# Fitting a minibinder to a phage tail terminator

A tyrosine sits just past the end of an exposed strand on the tail terminator from Caudoviricetes, offering a broad ring for a binder to lean on. Our starting point is a 63-residue minibinder modelled against this edge.

Target sequence: MPIANYTTTMTVNASVEKITKMLIKAGVRAIQTEYGPQGNARGLTFSMDTEWGERQFSLPVRVEGVLEALKRQKVEPRYQKFAHAERVAWRIAHDWLRAQLAIIDAGMTTTAEVFFPYLVLGYDQATPITAYKQYTTTQREIVQ

Starting binder: EIIIEEKGDYIVIYAKKPGKPEGKIVLAVKKKLWEDKKYREKYEEYLKKKYPKYRFRVVFVKD

Modelled complex:
Amino acid sequence: MPIANYTTTMTVNASVEKITKMLIKAGVRAIQTEYGPQGNARGLTFSMDTEWGERQFSLPVRVEGVLEALKRQKVEPRYQKFAHAERVAWRIAHDWLRAQLAIIDAGMTTTAEVFFPYLVLGYDQATPITAYKQYTTTQREIVQ
Amino acid sequence: EIIIEEKGDYIVIYAKKPGKPEGKIVLAVKKKLWEDKKYREKYEEYLKKKYPKYRFRVVFVKD
């Protein structure tokens, strides 16, 4: 089964704008869109109120993973380009985020529960250290 | 250039390169936080660090 929305024509900027509007509607305090040196969108960092007070979450959008999936699935060559993978990755991120916000709104979960893996606990220089990263490091140390 | 737009209760900030048709959203923040000196200095420092060669331009746009 090909990756979801792999033929999308929606631009990265359109996806970011829709994500921004959704998070604004959900009451976000601040959103920072992360761009790489060449201007490519790489992820989002946003802060929201939680049961613990205001917390920050870092959501990476890993375009390279999407590009590899498109190549592995042998989709049409025109869809196997980095620029297109970027569009697909951000469309997937948009759709995923919409679902998460919907289940929070429905009372099925909380912001803290849904976004816990992305919770920023600190930084290694400019790189966020998320709860998932910390747990992964801890598990590796235990198994050693 | 950095373009600051007020949209309801939020400030949305774009980075636009000369000759490009549209800007990229770089920050969205609650207006109350942007009006608080402590938070505004934090976000301005972030923007200066990320976009050191951009010039700031305040633009009033309709939401």
């Amino acid at each position: 089964m090909p990756i979801a929305n792999y033929t999308t024509t929606m631009t990265v900027n359109a996806s970011v704008e829709k994500i921004t509007k959704m998070l604004i509607k959900a009451g976000v305090r601040a959103i920072q869109t992360e761009y790489g040196p060449q201007g490519n969108a790489r992820g989002l960092t946003f802060s929201m109120d939680t049961e613990w007070g205001e917390r920050q979450f870092s959501l990476p959008v890993r375009v390279e993973g999407v590009l590899e999936a498109l190549k592995r699935q042998k989709v049409e060559p025109r869809y196997q380009k980095f620029a297109h993978a970027e569009r697909v990755a951000w469309r997937i991120a948009h759709d995923w985020l919409r679902a998460q916000l919907a289940i929070i709104d429905a009372g099925m979960t909380t912001t803290a529960e849904v976004f816990f893996p992305y919770l920023v606990l600190g930084y290694d220089q400019a790189t966020p250290i998320t709860a998932y990263k910390q747990y992964t490091t801890t598990q590796r140390e235990i198994v050693q | 250039e950095i373009i600051i737009e007020e949209k309801g209760d939020y400030i949305v900030i774009y980075a636009k390169k000369p000759g490009k048709p549209e800007g990229k959203i770089v920050l969205a923040v609650k207006k109350k936080l942007w009006e608080d000196k402590k938070y505004r200095e934090k976000y301005e420092e972030y923007l200066k660090k990320k976009y050191p060669k951009y010039r700031f331009r305040v633009v009033f746009v309709k939401d």

That tyrosine is the target's Tyr35. Leading up to it, target Arg29, Ile31 and Thr33 pair with the binder's second strand through backbone hydrogen bonds. The binder also reaches a target helix carrying Asn13, Glu17, Thr20 and Ile24.

Every structure and outcome here is a computed prediction, with nothing measured at the bench. Each trial alters the working design, meaning the best one so far, and is compared with it.

1. Y39H, K50L and Y51W change the binder's second helix and the following loop. Tyr39 grazes target Arg29 and Glu54, Lys50 forms a salt bridge with target Glu34, and Tyr51 brushes target Thr33 and Tyr35. The combination ranks worse. Trp51 rests against target Tyr35, but His39 and Leu50 find no lasting partner. Losing the charge pair may contribute.

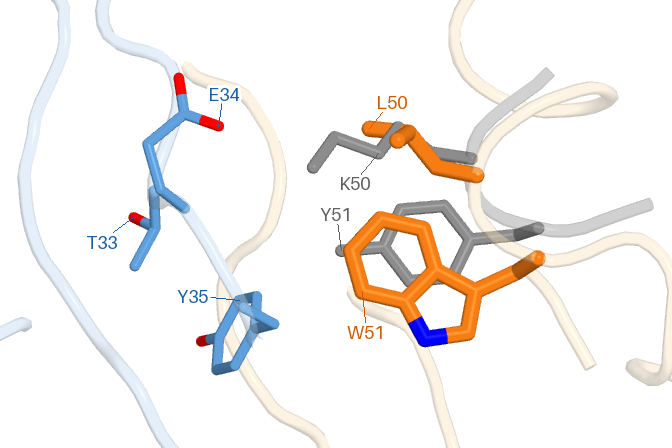
K50L and Y51W beside target Thr33, Glu34 and Tyr35, with old side chains gray, new ones orange and target residues blue. Only one of the repeated predictions is pictured each time, with dashes for its possible hydrogen bonds; a bond that most other predictions lack is treated as absent in the text.

2. K24I replaces a second-strand lysine that lies against target Tyr35 and hydrogen-bonds to the backbone of target Gly39. The change is predicted to be helpful and is kept. Isoleucine retains the ring contact, while binder Tyr51 settles against the same ring and bonds to the backbone of target Thr33. A branched, nonpolar side chain probably suits both the strand and its aromatic neighbor.

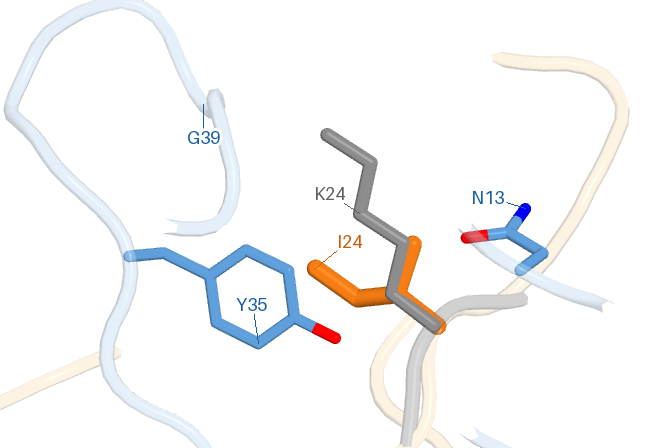
K24I with target Asn13, Tyr35 and Gly39.

3. K30R and Y46V come together. Binder Lys30 touches target Arg29 and pairs with its backbone, while Tyr46 covers target Gln32. This version ranks far worse. It yields no reliable bound arrangement, so contacts cannot explain the drop.

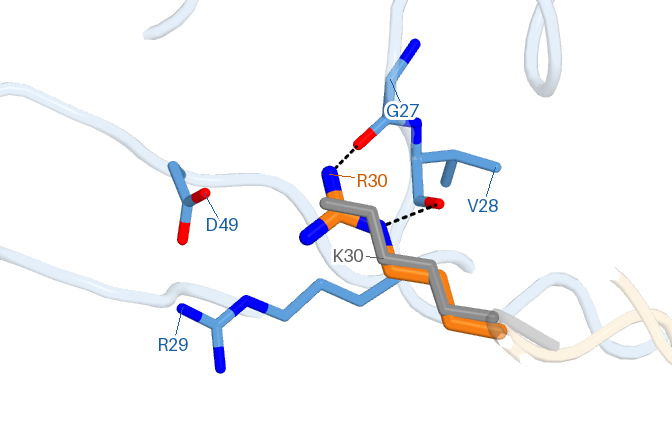
K30R near target Gly27, Val28, Arg29 and Asp49.

4. G8Y, K30L and Y46W alter a loop glycine with no stable contact, plus the same partners of target Arg29 and Gln32. The set is predicted to be harmless but no better, so the working design stands. Leu30 and Trp46 preserve the old contacts, and Leu30 adds target Ile24. Tyr8 finds no partner, while nearby binder Tyr10 lets go of target Val28. Gains and losses may cancel.

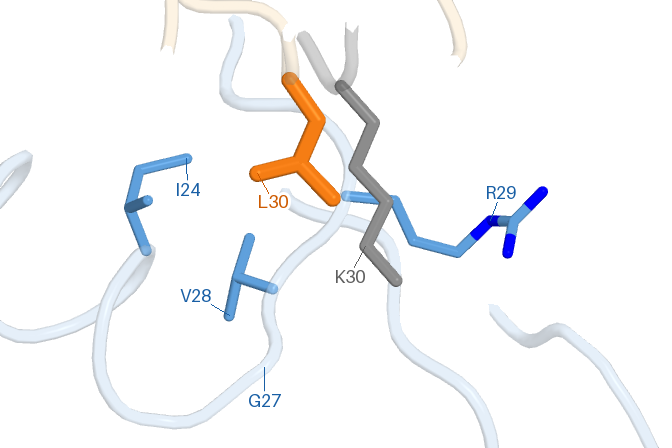
K30L with target Ile24, Gly27, Val28 and Arg29.

5. K30L and Y46W return without G8Y, again replacing the residues against target Arg29 and Gln32. The pair ranks better and joins the working design. Leu30 keeps the backbone pairing, and Trp46 spans target Gln32 and Glu34. The larger ring plausibly covers more of the strand, though neither change is tested alone. G8Y apparently masked this gain in trial 4.

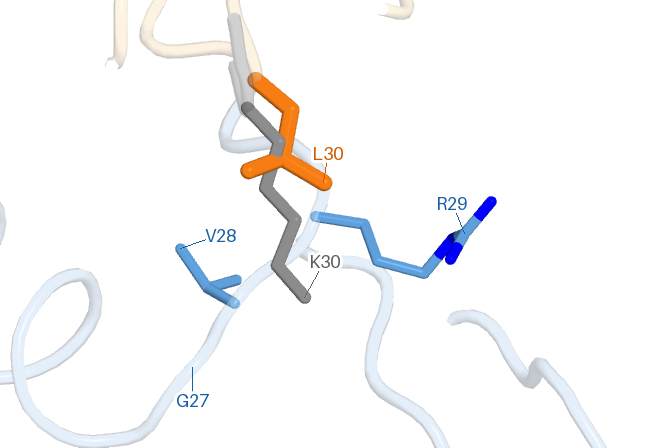
K30L beside target Gly27, Val28 and Arg29.

6. K7W, L30W and Y43L replace a loop lysine without a steady partner, the leucine on target Arg29, and the tyrosine over target Ala30 and Gln32. The result is predicted to bind far worse. Trp7 reaches target Glu17, Lys21 and Ile24, and Trp30 stays on Arg29, but Leu43 only skims Gln32. Packing around target Glu34 also loosens. Reduced coverage of the strand may outweigh the new helix contacts.

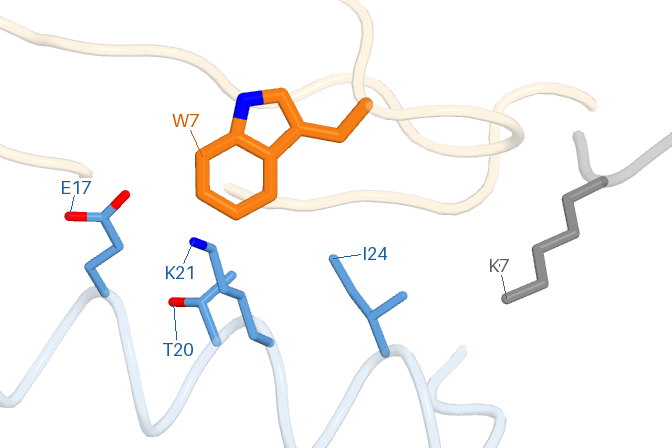
K7W with target Glu17, Thr20, Lys21 and Ile24, the old binder overlaid on the new pose.

7. G8Y is now paired with I25Q. Binder Gly8 has no regular partner, while Ile25 touches target Glu17 and bonds through its backbone to target Tyr35. The variant ranks about the same and is not kept. Tyr8 meets target Ile24 and Lys25, and Gln25 touches target Val16 and hydrogen-bonds to Thr20. Lost bonds to target Val28 and Asn13 may offset these additions.

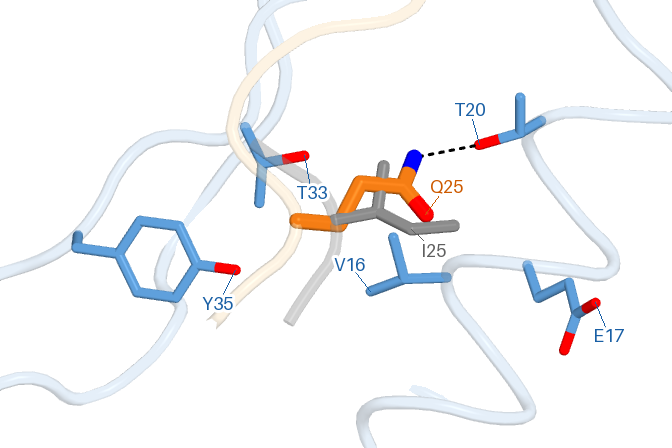
I25Q among target Val16, Glu17, Thr20, Thr33 and Tyr35.

8. E22T shortens a binder loop residue that hydrogen-bonds to target Asn13. This single change is predicted to be very harmful. Threonine hardly reaches the asparagine, and binder Tyr51 loses its bond to the backbone of target Tyr35. Glutamate's longer reach may help seat this end of the interface.

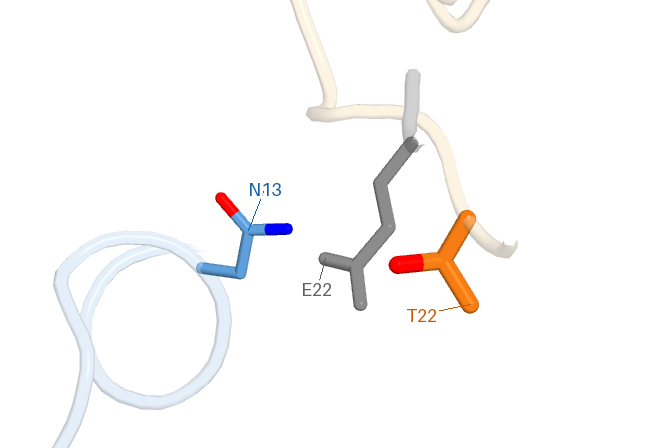
E22T next to target Asn13.

9. V26I, A28L and L30W enlarge the binder residues that pair with target Thr33, Ile31 and Arg29, respectively. Together they rank far worse. The backbone bonds survive, Leu28 adds target Ile24, and Trp30 adds target Val28, but packing on target Glu17 and Glu34 is lost. Extra bulk along the paired strands may disturb the fit elsewhere.

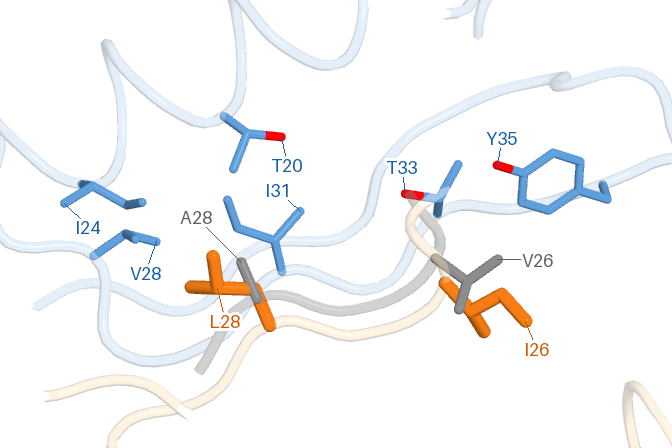
A28L and V26I with target Thr20, Ile24, Val28, Ile31, Thr33 and Tyr35.

10. I25Q alone replaces the isoleucine resting on target Glu17. The design is predicted to bind far worse. Gln25 again bonds to target Thr20, yet the binder's second helix loses packing on target Gln32 and Glu34. The polar contact apparently cannot repay those losses. Comparison with trial 7 suggests that G8Y compensated there, so its value depends on context.

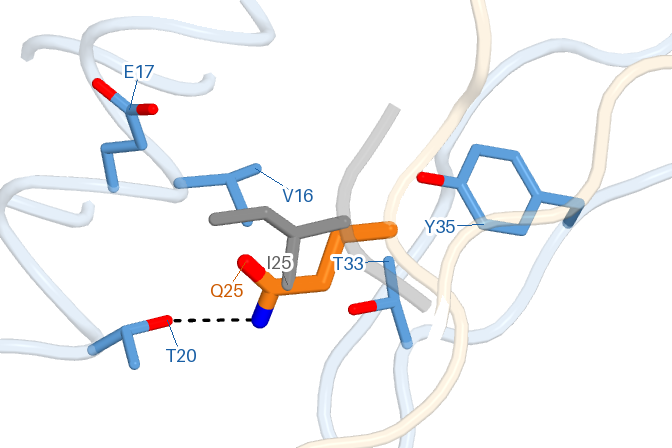
I25Q beside target Val16, Glu17, Thr20, Thr33 and Tyr35.

11. V26A, A28L and L33F alter binder side chains lying against target Tyr35, Ile31 and Arg29, respectively. The trio ranks far worse, with no dependable placement from which to read contacts. It shares A28L with trial 9, which casts suspicion on that change without isolating it.

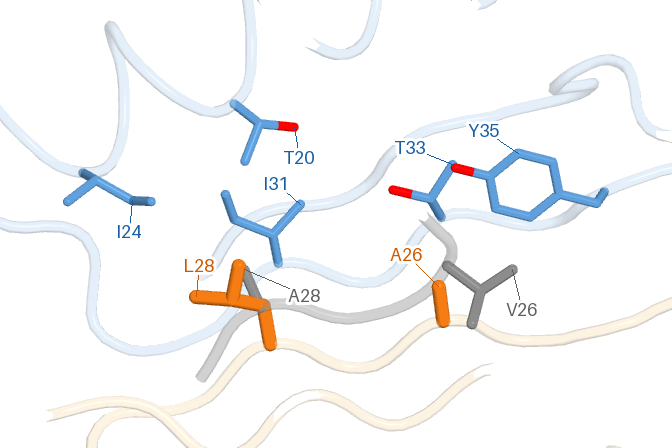
A28L and V26A near target Thr20, Ile24, Ile31, Thr33 and Tyr35.

12. K20E, R55E and D63N make the binder more negative overall. Lys20 and Arg55 have no lasting target contacts, while Asp63 leans on target Ile24. The set is predicted to bind better and is carried forward. Neither glutamate engages the target, and Asn63 only grazes it. However, binder Ile24 gains target Val12, and binder Ile25 gains target Thr20. An indirect charge effect is possible, but the contacts leave the cause open.

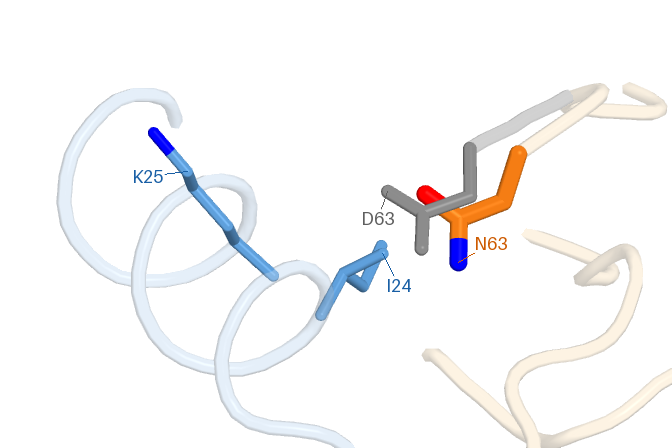
D63N with target Ile24 and Lys25.

13. E44I changes a second-helix glutamate that has no steady hold on the target. It is predicted to be strongly harmful. Isoleucine finds no partner either, while binder Leu27 gains contact with target Gln32. These contacts do not explain the loss, which may arise within the binder itself.

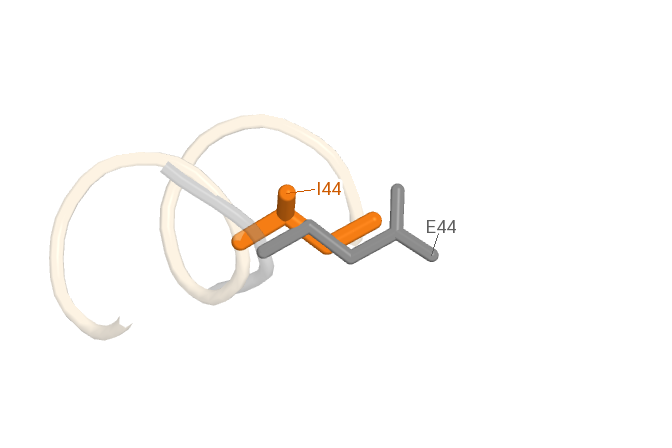
E44I, with no target residue close enough to draw.

14. I25Q is tried on the updated working design, where Ile25 touches target Glu17 and Thr20. It ranks worse. Glutamine again meets target Val16 and bonds to Thr20, but neighboring binder Ile24 loses target Val12 and Asn13. In each setting, glutamine seems to gain its hydrogen bond at the expense of contacts elsewhere.

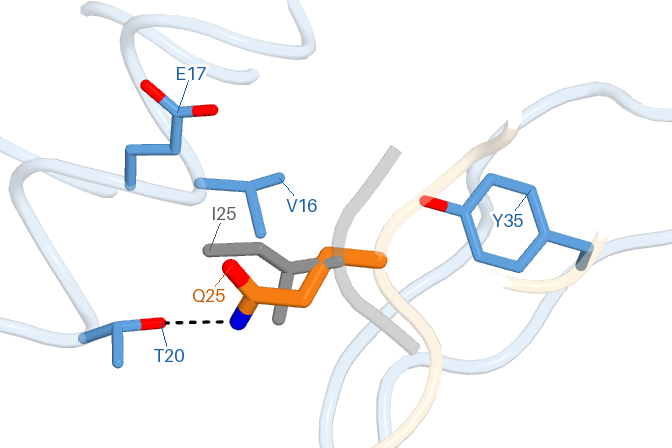
I25Q with target Val16, Glu17, Thr20 and Tyr35.

15. L27F, A28R and Y39K arrive together. Leu27 brushes target Ile31 and Gln32, Ala28 nestles against Ile31, and Tyr39 grazes target Arg29 and Glu54. This version is predicted to bind far worse. Phe27 covers target Ala30 and Gln32, and Arg28 reaches target Thr20 and Thr33, but the binder shifts and its Tyr10 loses target Val28. Crowding could contribute, as could repulsion between the new Lys39 and target Arg29.

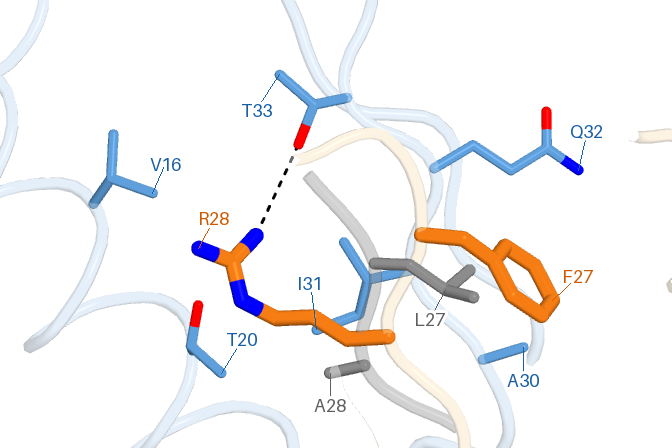
A28R and L27F among target Val16, Thr20, Ala30, Ile31, Gln32 and Thr33.

16. Y14P and Y51E replace binder tyrosines. Tyr14 lightly touches target Glu17, while Tyr51 rests on target Tyr35 and bonds to the target backbone at Thr33 and Tyr35. The pair ranks far worse. Neither replacement holds the target, and the binder moves. Proline may disrupt the first strand, and glutamate lacks tyrosine's ring and hydroxyl, so either could be responsible.

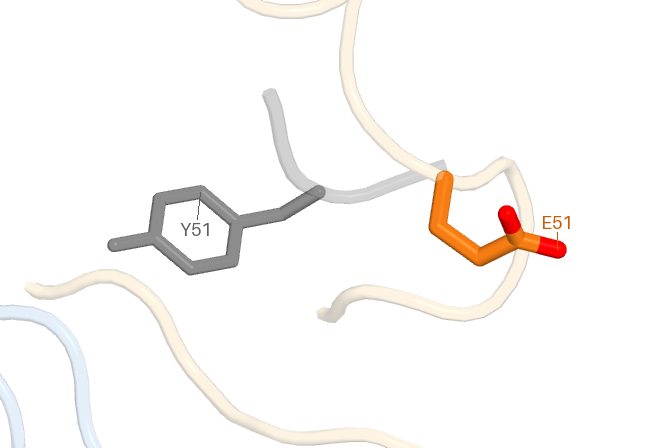
Y51E with the old binder overlaid on the new pose and no target residue near enough to draw.

The best design is the one from trial 12, carrying K20E, K24I, K30L, Y46W, R55E and D63N. It ranks far better than the start, and its interface is predicted with confidence.

Final binder: EIIIEEKGDYIVIYAKKPGEPEGIIVLAVLKKLWEDKKYREKYEEWLKKKYPKYEFRVVFVKN

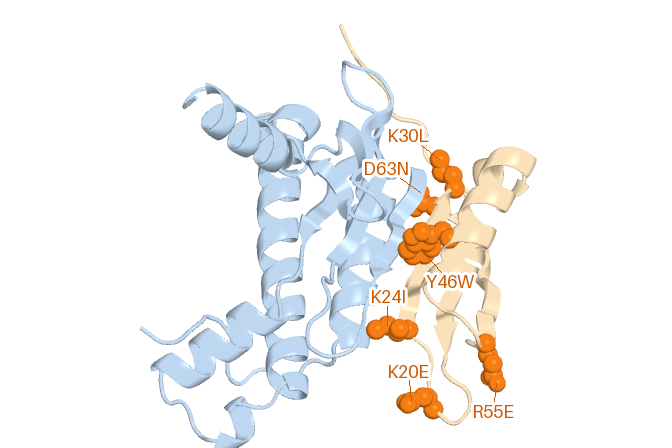
The final complex, with the target pale blue, the binder pale orange and side chains that differ from the start as orange spheres.

The predictions favor a binder that pairs its backbone at positions 26, 28 and 30 with target Thr33, Ile31 and Arg29. Valine, alanine and leucine suit those positions, respectively. Isoleucines at binder positions 24 and 25 reach the target helix, while binder Ile24, Val26 and Tyr51 gather around target Tyr35.

They also favor aromatic cover from binder Tyr43 and Trp46 across target Ala30, Gln32 and Glu34, with binder Lys50 supplying a salt bridge and binder Tyr10 holding target Val28. Glutamate is preferred over the alternatives tried at binder positions 22 and 44, although neither has a steady contact in the final model.

The predictions argue against glutamine alone at position 25, and against combinations that enlarge position 28 or strip the rings from positions 43, 46 or 51. They repeatedly rank a design lower when its new contacts come at the cost of established ones.